Minibinder design against a GIY-YIG nuclease family protein

The site on this target, a GIY-YIG nuclease family protein from Eisenbacteria bacterium, mixes arginines and lysines with aromatic, aliphatic and neutral polar side chains. A binder has to cover the nonpolar patches without burying charges or hydrogen-bonding groups that lack a partner.

Target sequence: MSNIDRKARIREYKETPRPAGVYRVRNSMRGKSLIGSTIDIPSMLNRHRFQLENGLHPDKELLGDWNEIGADAFEFETLDQLEPSDKPAYDPTEDLAVLKSMWIEKLTASGETLYQQSKRYT

Starting minibinder, 92 residues: GLDHLTPAEVRAVVDSLSPEQYAALRATFLRVHPGFTAEIFDDFVREELGNPEYDGEGEGSEDAYSDRDFMDDAAVVLARQMAEAAAEAAEQ

Predicted starting complex, target first:
């Protein structure tokens, strides 16, 4: 397989639409969540799990809770998916930020508390 | 620190891996990105890793998550493991 063919296949994989939207990593024991948005929900949830399993997670409180309580208390889930776009130059960044903000407002109004990283895009 | 690495540092960490460490990294990557195959991962590492012009899944959209972002984290884990192994060897 030529170098050009390999680069084209990688680019095609990366440009294939993925389920974009808002996700939650929820500490079910303490009712506390990390909420974020992404263009690839399955991969982002896998990244959070990888970061927690390896002590790399940037949210120190979440990492501390993970290590103290254990993985079984945590739920990794999709909250909402962004509608797909037909536009070839569509950039979902602002729409994702708005959707995330709506979910944060909704969940905190119902009593959920948030880890600090929820205030970032990721 | 070892909390983040430049693209060139990520390349260097991955270049220093034993075959066993490389295979473990590849297995972990394929778990996170199930649309990739081992052949495509190997090509990505050989041709694109450490390239500042490589776009990833949206190099121009920093809020998107990409295989590049995963590799940055994995390289930090590997760098920490290598530092621990070197410190332990120096005690002998």

All structures and binding outcomes here were predicted by computer, not measured. Substitutions always refer to the binder and were made on the current lead, the best design up to that point.

Design 1. According to the structural model, G35Y decreased binding to the target. Binder loop residue Gly35 had only grazed target Tyr13. The tyrosine variant could not be placed reliably, so no contacts were available to explain the loss, and the starting design remained the lead.

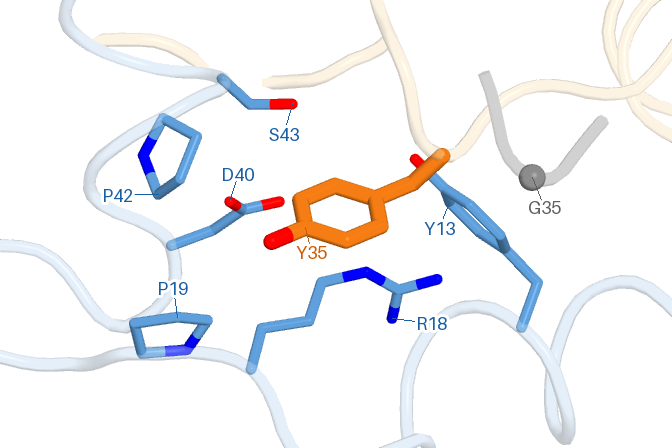
G35Y with target Tyr13, Arg18, Pro19 and Pro42, showing the old residue in gray, the new one in orange and target residues in blue. Here and below, any dashes link polar atoms that lie close in one sampled model; the text counts only contacts that most of the models share.

Design 2. With G56Y applied, contact with the target was expected to weaken. Binder Gly56 lay in a loop at the edge of target Lys14, and the variant had no dependable bound arrangement. The loop may have needed glycine's flexibility or small size. The substitution was dropped.

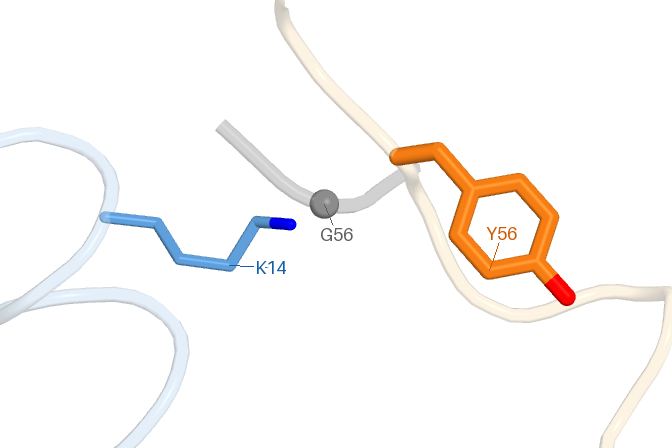
G56Y beside target Lys14.

Design 3. Benchmarked against the current lead, the D63L variant ranked higher for predicted binding. Binder loop residue Asp63 had merely brushed target Ser37. Leu63 packed against target Thr93 and Thr122, made a backbone hydrogen bond to Thr38, and paired its main chain with that of Ile39. A nonpolar side chain costs less to bury than a carboxylate, which probably let the loop settle beside the target strand. D63L was carried forward.

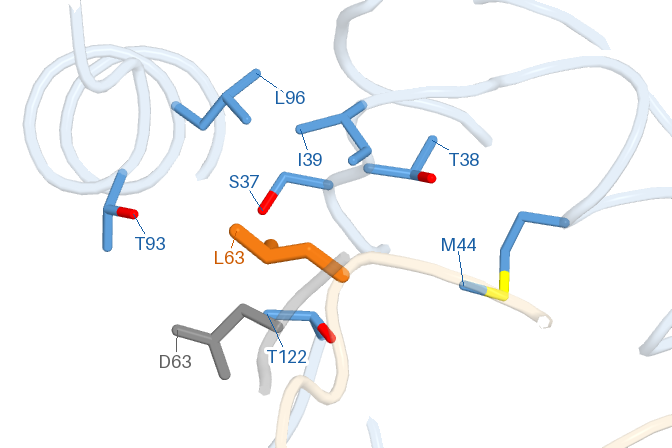
D63L among target Ser37, Thr38, Ile39, Thr93 and Thr122.

Design 4. In the model, H33L greatly decreased binding. Either side chain at this loop position only skimmed target Tyr13 and Ser43. Contacts shifted elsewhere: binder Ile40 gained packing with target Tyr13, for example, while binder Arg31 lost its backbone hydrogen bond to target Asn46. These shifts did not clearly explain so large a drop. The lead kept His33.

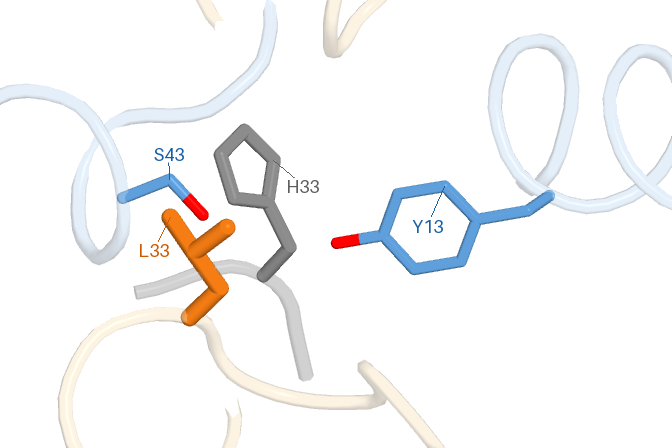
H33L near target Tyr13 and Ser43.

Design 5. On applying G35Y+F36E, contact with the target was predicted to strengthen. In the binder loop, Tyr35 lay against target Tyr13 and Arg18, where glycine had offered little. Binder Glu36 kept phenylalanine's packing against target Tyr13 and added a hydrogen bond to it. Since G35Y alone had ranked lower, the tyrosine may have depended on Glu36, on the earlier Leu63, or on both. The pair entered the lead.

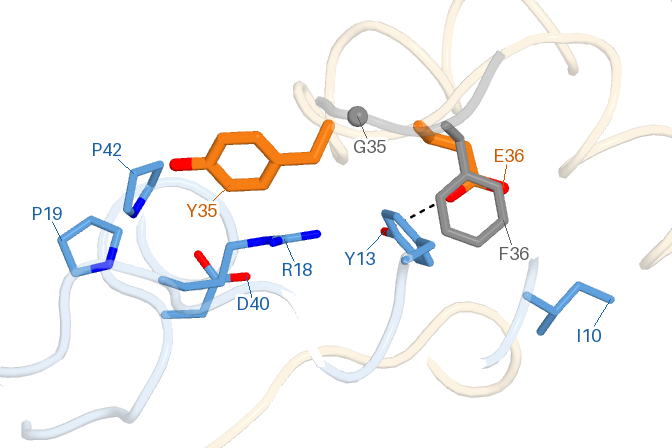
G35Y+F36E with target Ile10, Tyr13, Arg18 and Pro19.

Design 6. Compared with the current lead, G50A+D72N+M82R ranked higher for computed binding. Binder position 50 in helix 3 and positions 72 and 82 in helix 4 made no lasting target contact before or after. The salt bridge from binder Glu48 to target Lys7 and some packing were actually lost, so contacts did not explain the gain. Alanine may have steadied its helix, but no substitution was isolated. All three were kept.

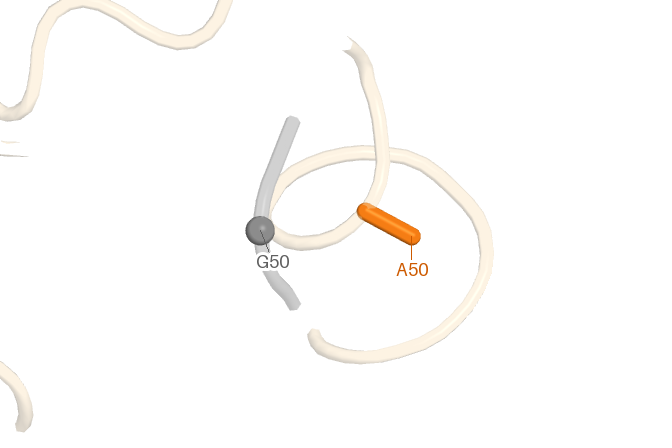
G50A, with no target residue near enough to be drawn.

Design 7. The structural model indicated that G1S+A50G+L63D sharply decreased binding. Binder positions 1 and 50 stayed out of steady contact. Binder Asp63 retained the backbone hydrogen bond to target Thr38 but lost the pairing with Ile39 and the packing against Thr93. This agreed with design 3, although the other two substitutions may have contributed. None was kept.

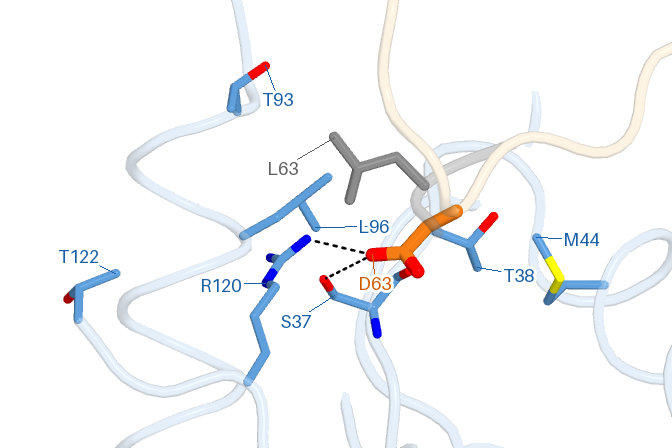
L63D with target Ser37, Thr38, Thr93 and Leu96.

Design 8. With L63A in place, the interaction was expected to weaken. Alanine preserved the backbone hydrogen bonds to target Thr38 and Ile39 but no longer reached Thr93. This suggested that leucine's nonpolar bulk mattered beyond simply replacing a charge. The lead retained Leu63.

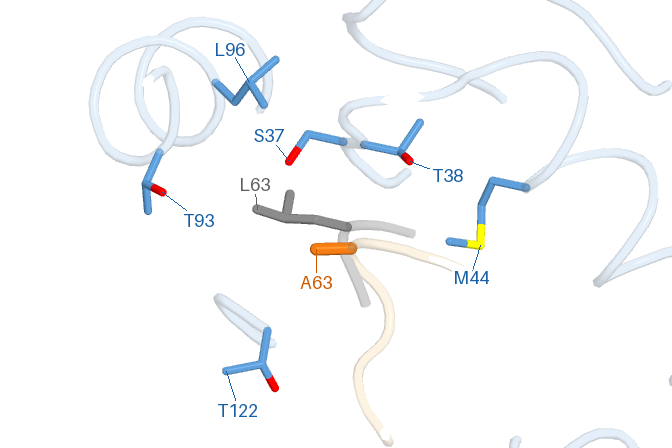
L63A with target Thr38, Met44, Thr93 and Leu96.

Design 9. Set against the current lead, E36R+L63Y+V76I ranked about equally for predicted binding. Binder Tyr63 reproduced leucine's contacts, and Ile76 in helix 4 rested on target Leu56 as valine had. Binder Arg36 gave up target Tyr13 for packing against Lys14, and brought its positive charge near target Arg18. Gains and losses may have cancelled, and the lead was unchanged.

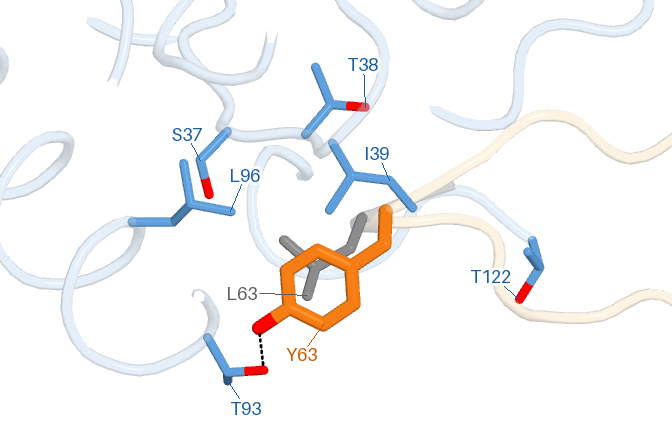
L63Y with target Thr38, Ile39 and Thr93.

Design 10. As modelled, V32Y decreased binding. In binder helix 2, Tyr32 kept valine's contacts with target Asn46 and Phe50, and added packing against Arg49 and a hydrogen bond to Glu53. However, binder Arg31 lost its backbone hydrogen bond to target Asn46, perhaps because the larger ring displaced the helix end. The lead kept Val32.

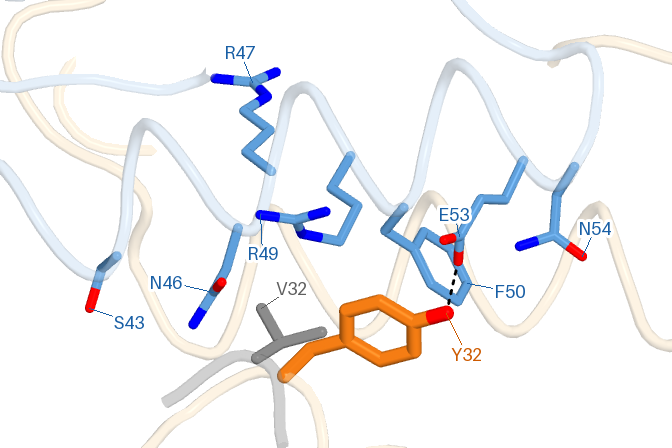
V32Y among target Asn46, Arg49, Phe50 and Glu53.

Design 11. When H33L was applied to the current lead, contact with the target was predicted to strengthen. Like histidine, binder Leu33 scarcely met target Ser43, but the adjacent binder Pro34 now packed against that serine. The reversal from design 4 suggested that the effect depended on substitutions adopted since, plausibly Tyr35 and Glu36 in the same loop. H33L was carried forward.

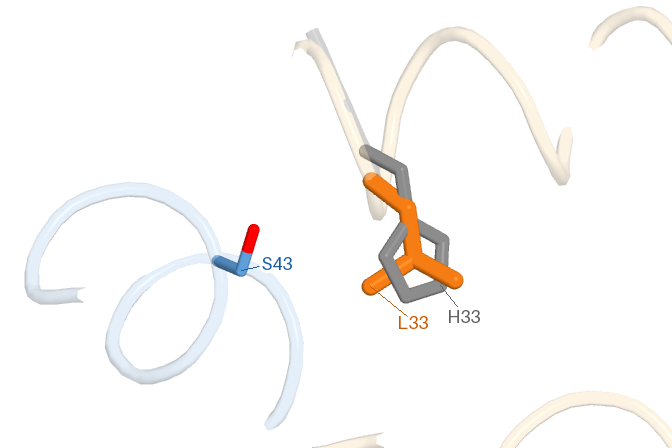
H33L beside target Ser43.

Design 12. Relative to the current lead, E62Q ranked about the same for modelled binding. Binder loop residue Glu62 had made only glancing contact with target Ser37, Met44, Gln117 and Arg120, whereas glutamine leaned on target Thr122. The negative charge apparently mattered little here, and the substitution was not adopted.

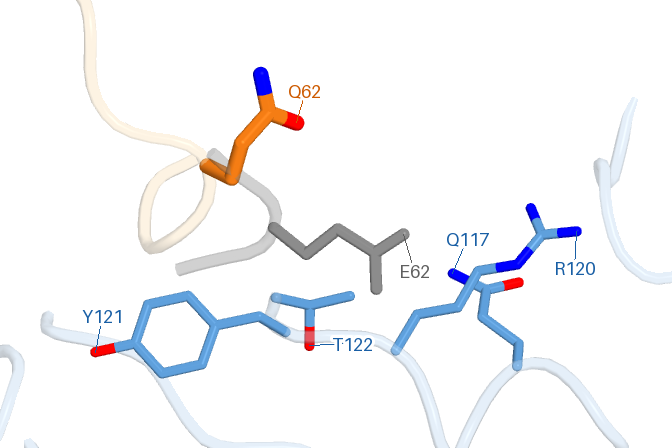
E62Q with target Gln117, Arg120, Tyr121 and Thr122.

Design 13. According to the model, L33I+A64V decreased binding. Binder Ile33 remained marginal to target Ser43, and binder Val64 met target Ile39 as alanine had. Nearby, binder Pro34 lost its packing with target Ser43, and binder Tyr35 came away from target Pro19 and Pro42. Both new side chains branch close to the backbone, and either could have distorted its loop. Neither was kept.

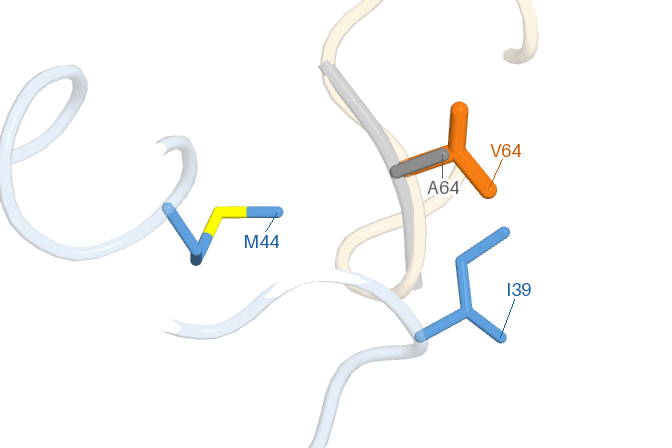
A64V with target Ile39 and Met44.

Design 14. With D73N+A74T applied, binding was expected to weaken greatly. In binder helix 4, Asp73 had hydrogen-bonded to target Gln51 and packed against Leu56, while binder Ala74 sat at the fringe of target Phe50. The variant gave no trustworthy complex. An altered hydrogen bond or crowding by threonine were possible causes, and the pair was discarded.

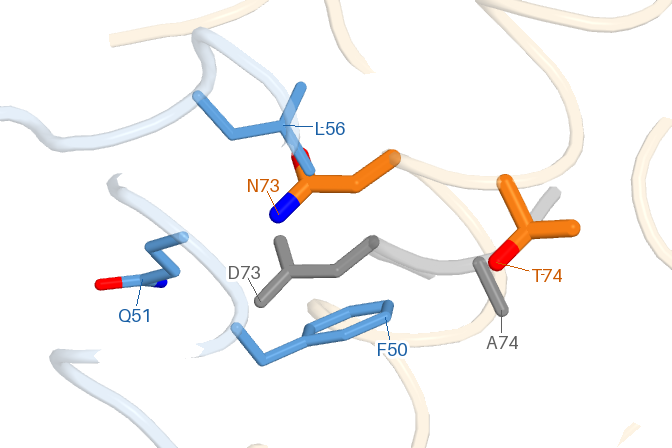
D73N+A74T laid onto the earlier design's pose, with target Phe50, Gln51 and Leu56.

Design 15. Benchmarked against the current lead, R46M+L63V ranked far lower for predicted binding. Binder Arg46 in helix 3 had been near the like-charged target Arg6, and binder Leu63 had engaged target Thr38, Ile39 and Thr93. The variant's placement was uncertain. Valine may have fitted the loop poorly, or the arginine may have supported the binder's own fold. The lead stayed as it was.

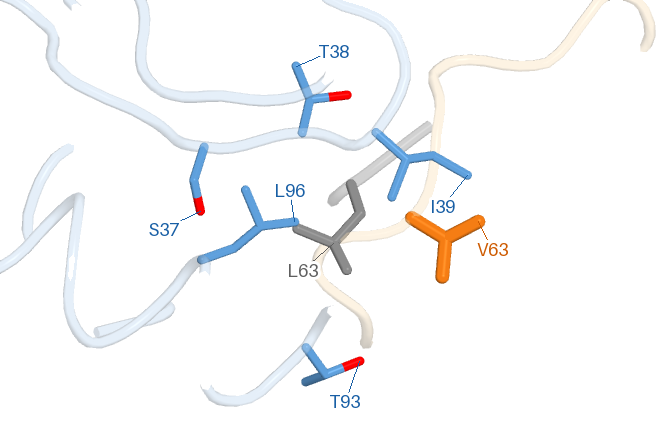
L63V with target Thr38, Ile39, Thr93 and Leu96.

Design 16. In the structural model, E39I strongly decreased binding. Binder Glu39 in helix 3 had hardly contacted target Arg6, and no reliable bound structure emerged with isoleucine. Contacts did not explain the drop, though longer-range attraction to this basic target helix may have been lost. The substitution was dropped.

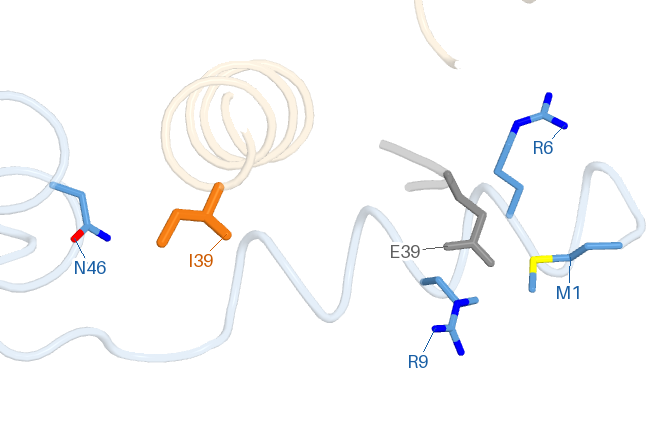
E39I laid onto the earlier design's pose, with target Met1, Arg6, Arg9 and Asn46.

The best overall was design 11, which carried H33L+G35Y+F36E+G50A+D63L+D72N+M82R. It ranked far above the start for predicted binding, and its interface was modelled with confidence.

Final sequence: GLDHLTPAEVRAVVDSLSPEQYAALRATFLRVLPYETAEIFDDFVREELANPEYDGEGEGSELAYSDRDFMNDAAVVLARQRAEAAAEAAEQ

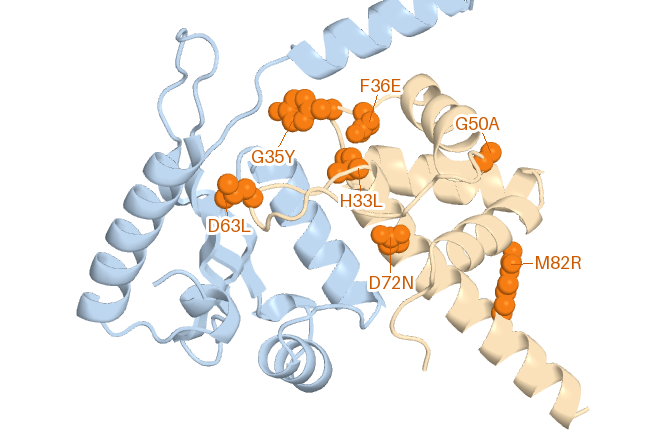
The final complex, with the target in pale blue, the binder in pale orange and side chains that differ from the start as orange spheres.

The predictions favored a sizeable, uncharged side chain at binder position 63, with leucine reaching target Thr93 while its backbone bonded to Thr38 and Ile39. They also favored binder Tyr35 alongside Glu36, covering target Tyr13 and the patch around Arg18, Pro19 and Pro42. Binder Leu33 helped only in the later background that included this pair.

The rest of the modelled interface came from residues present at the start. Binder Thr28, Val32 and Phe70 surrounded target Phe50, and binder Val76 and Val77 gave target Leu56 nonpolar cover. Among the binder's acids, Asp43, Glu47 and Asp73 paired with target Arg6, Lys7 and Gln51, respectively.

On the binder, the predictions disfavored aspartate or alanine at 63, tyrosine at 32 or 56, and isoleucine at 39, along with the combinations L33I+A64V, D73N+A74T and R46M+L63V. Overall, they favored packing added through the binder's loops, with each side chain judged together with its neighbors.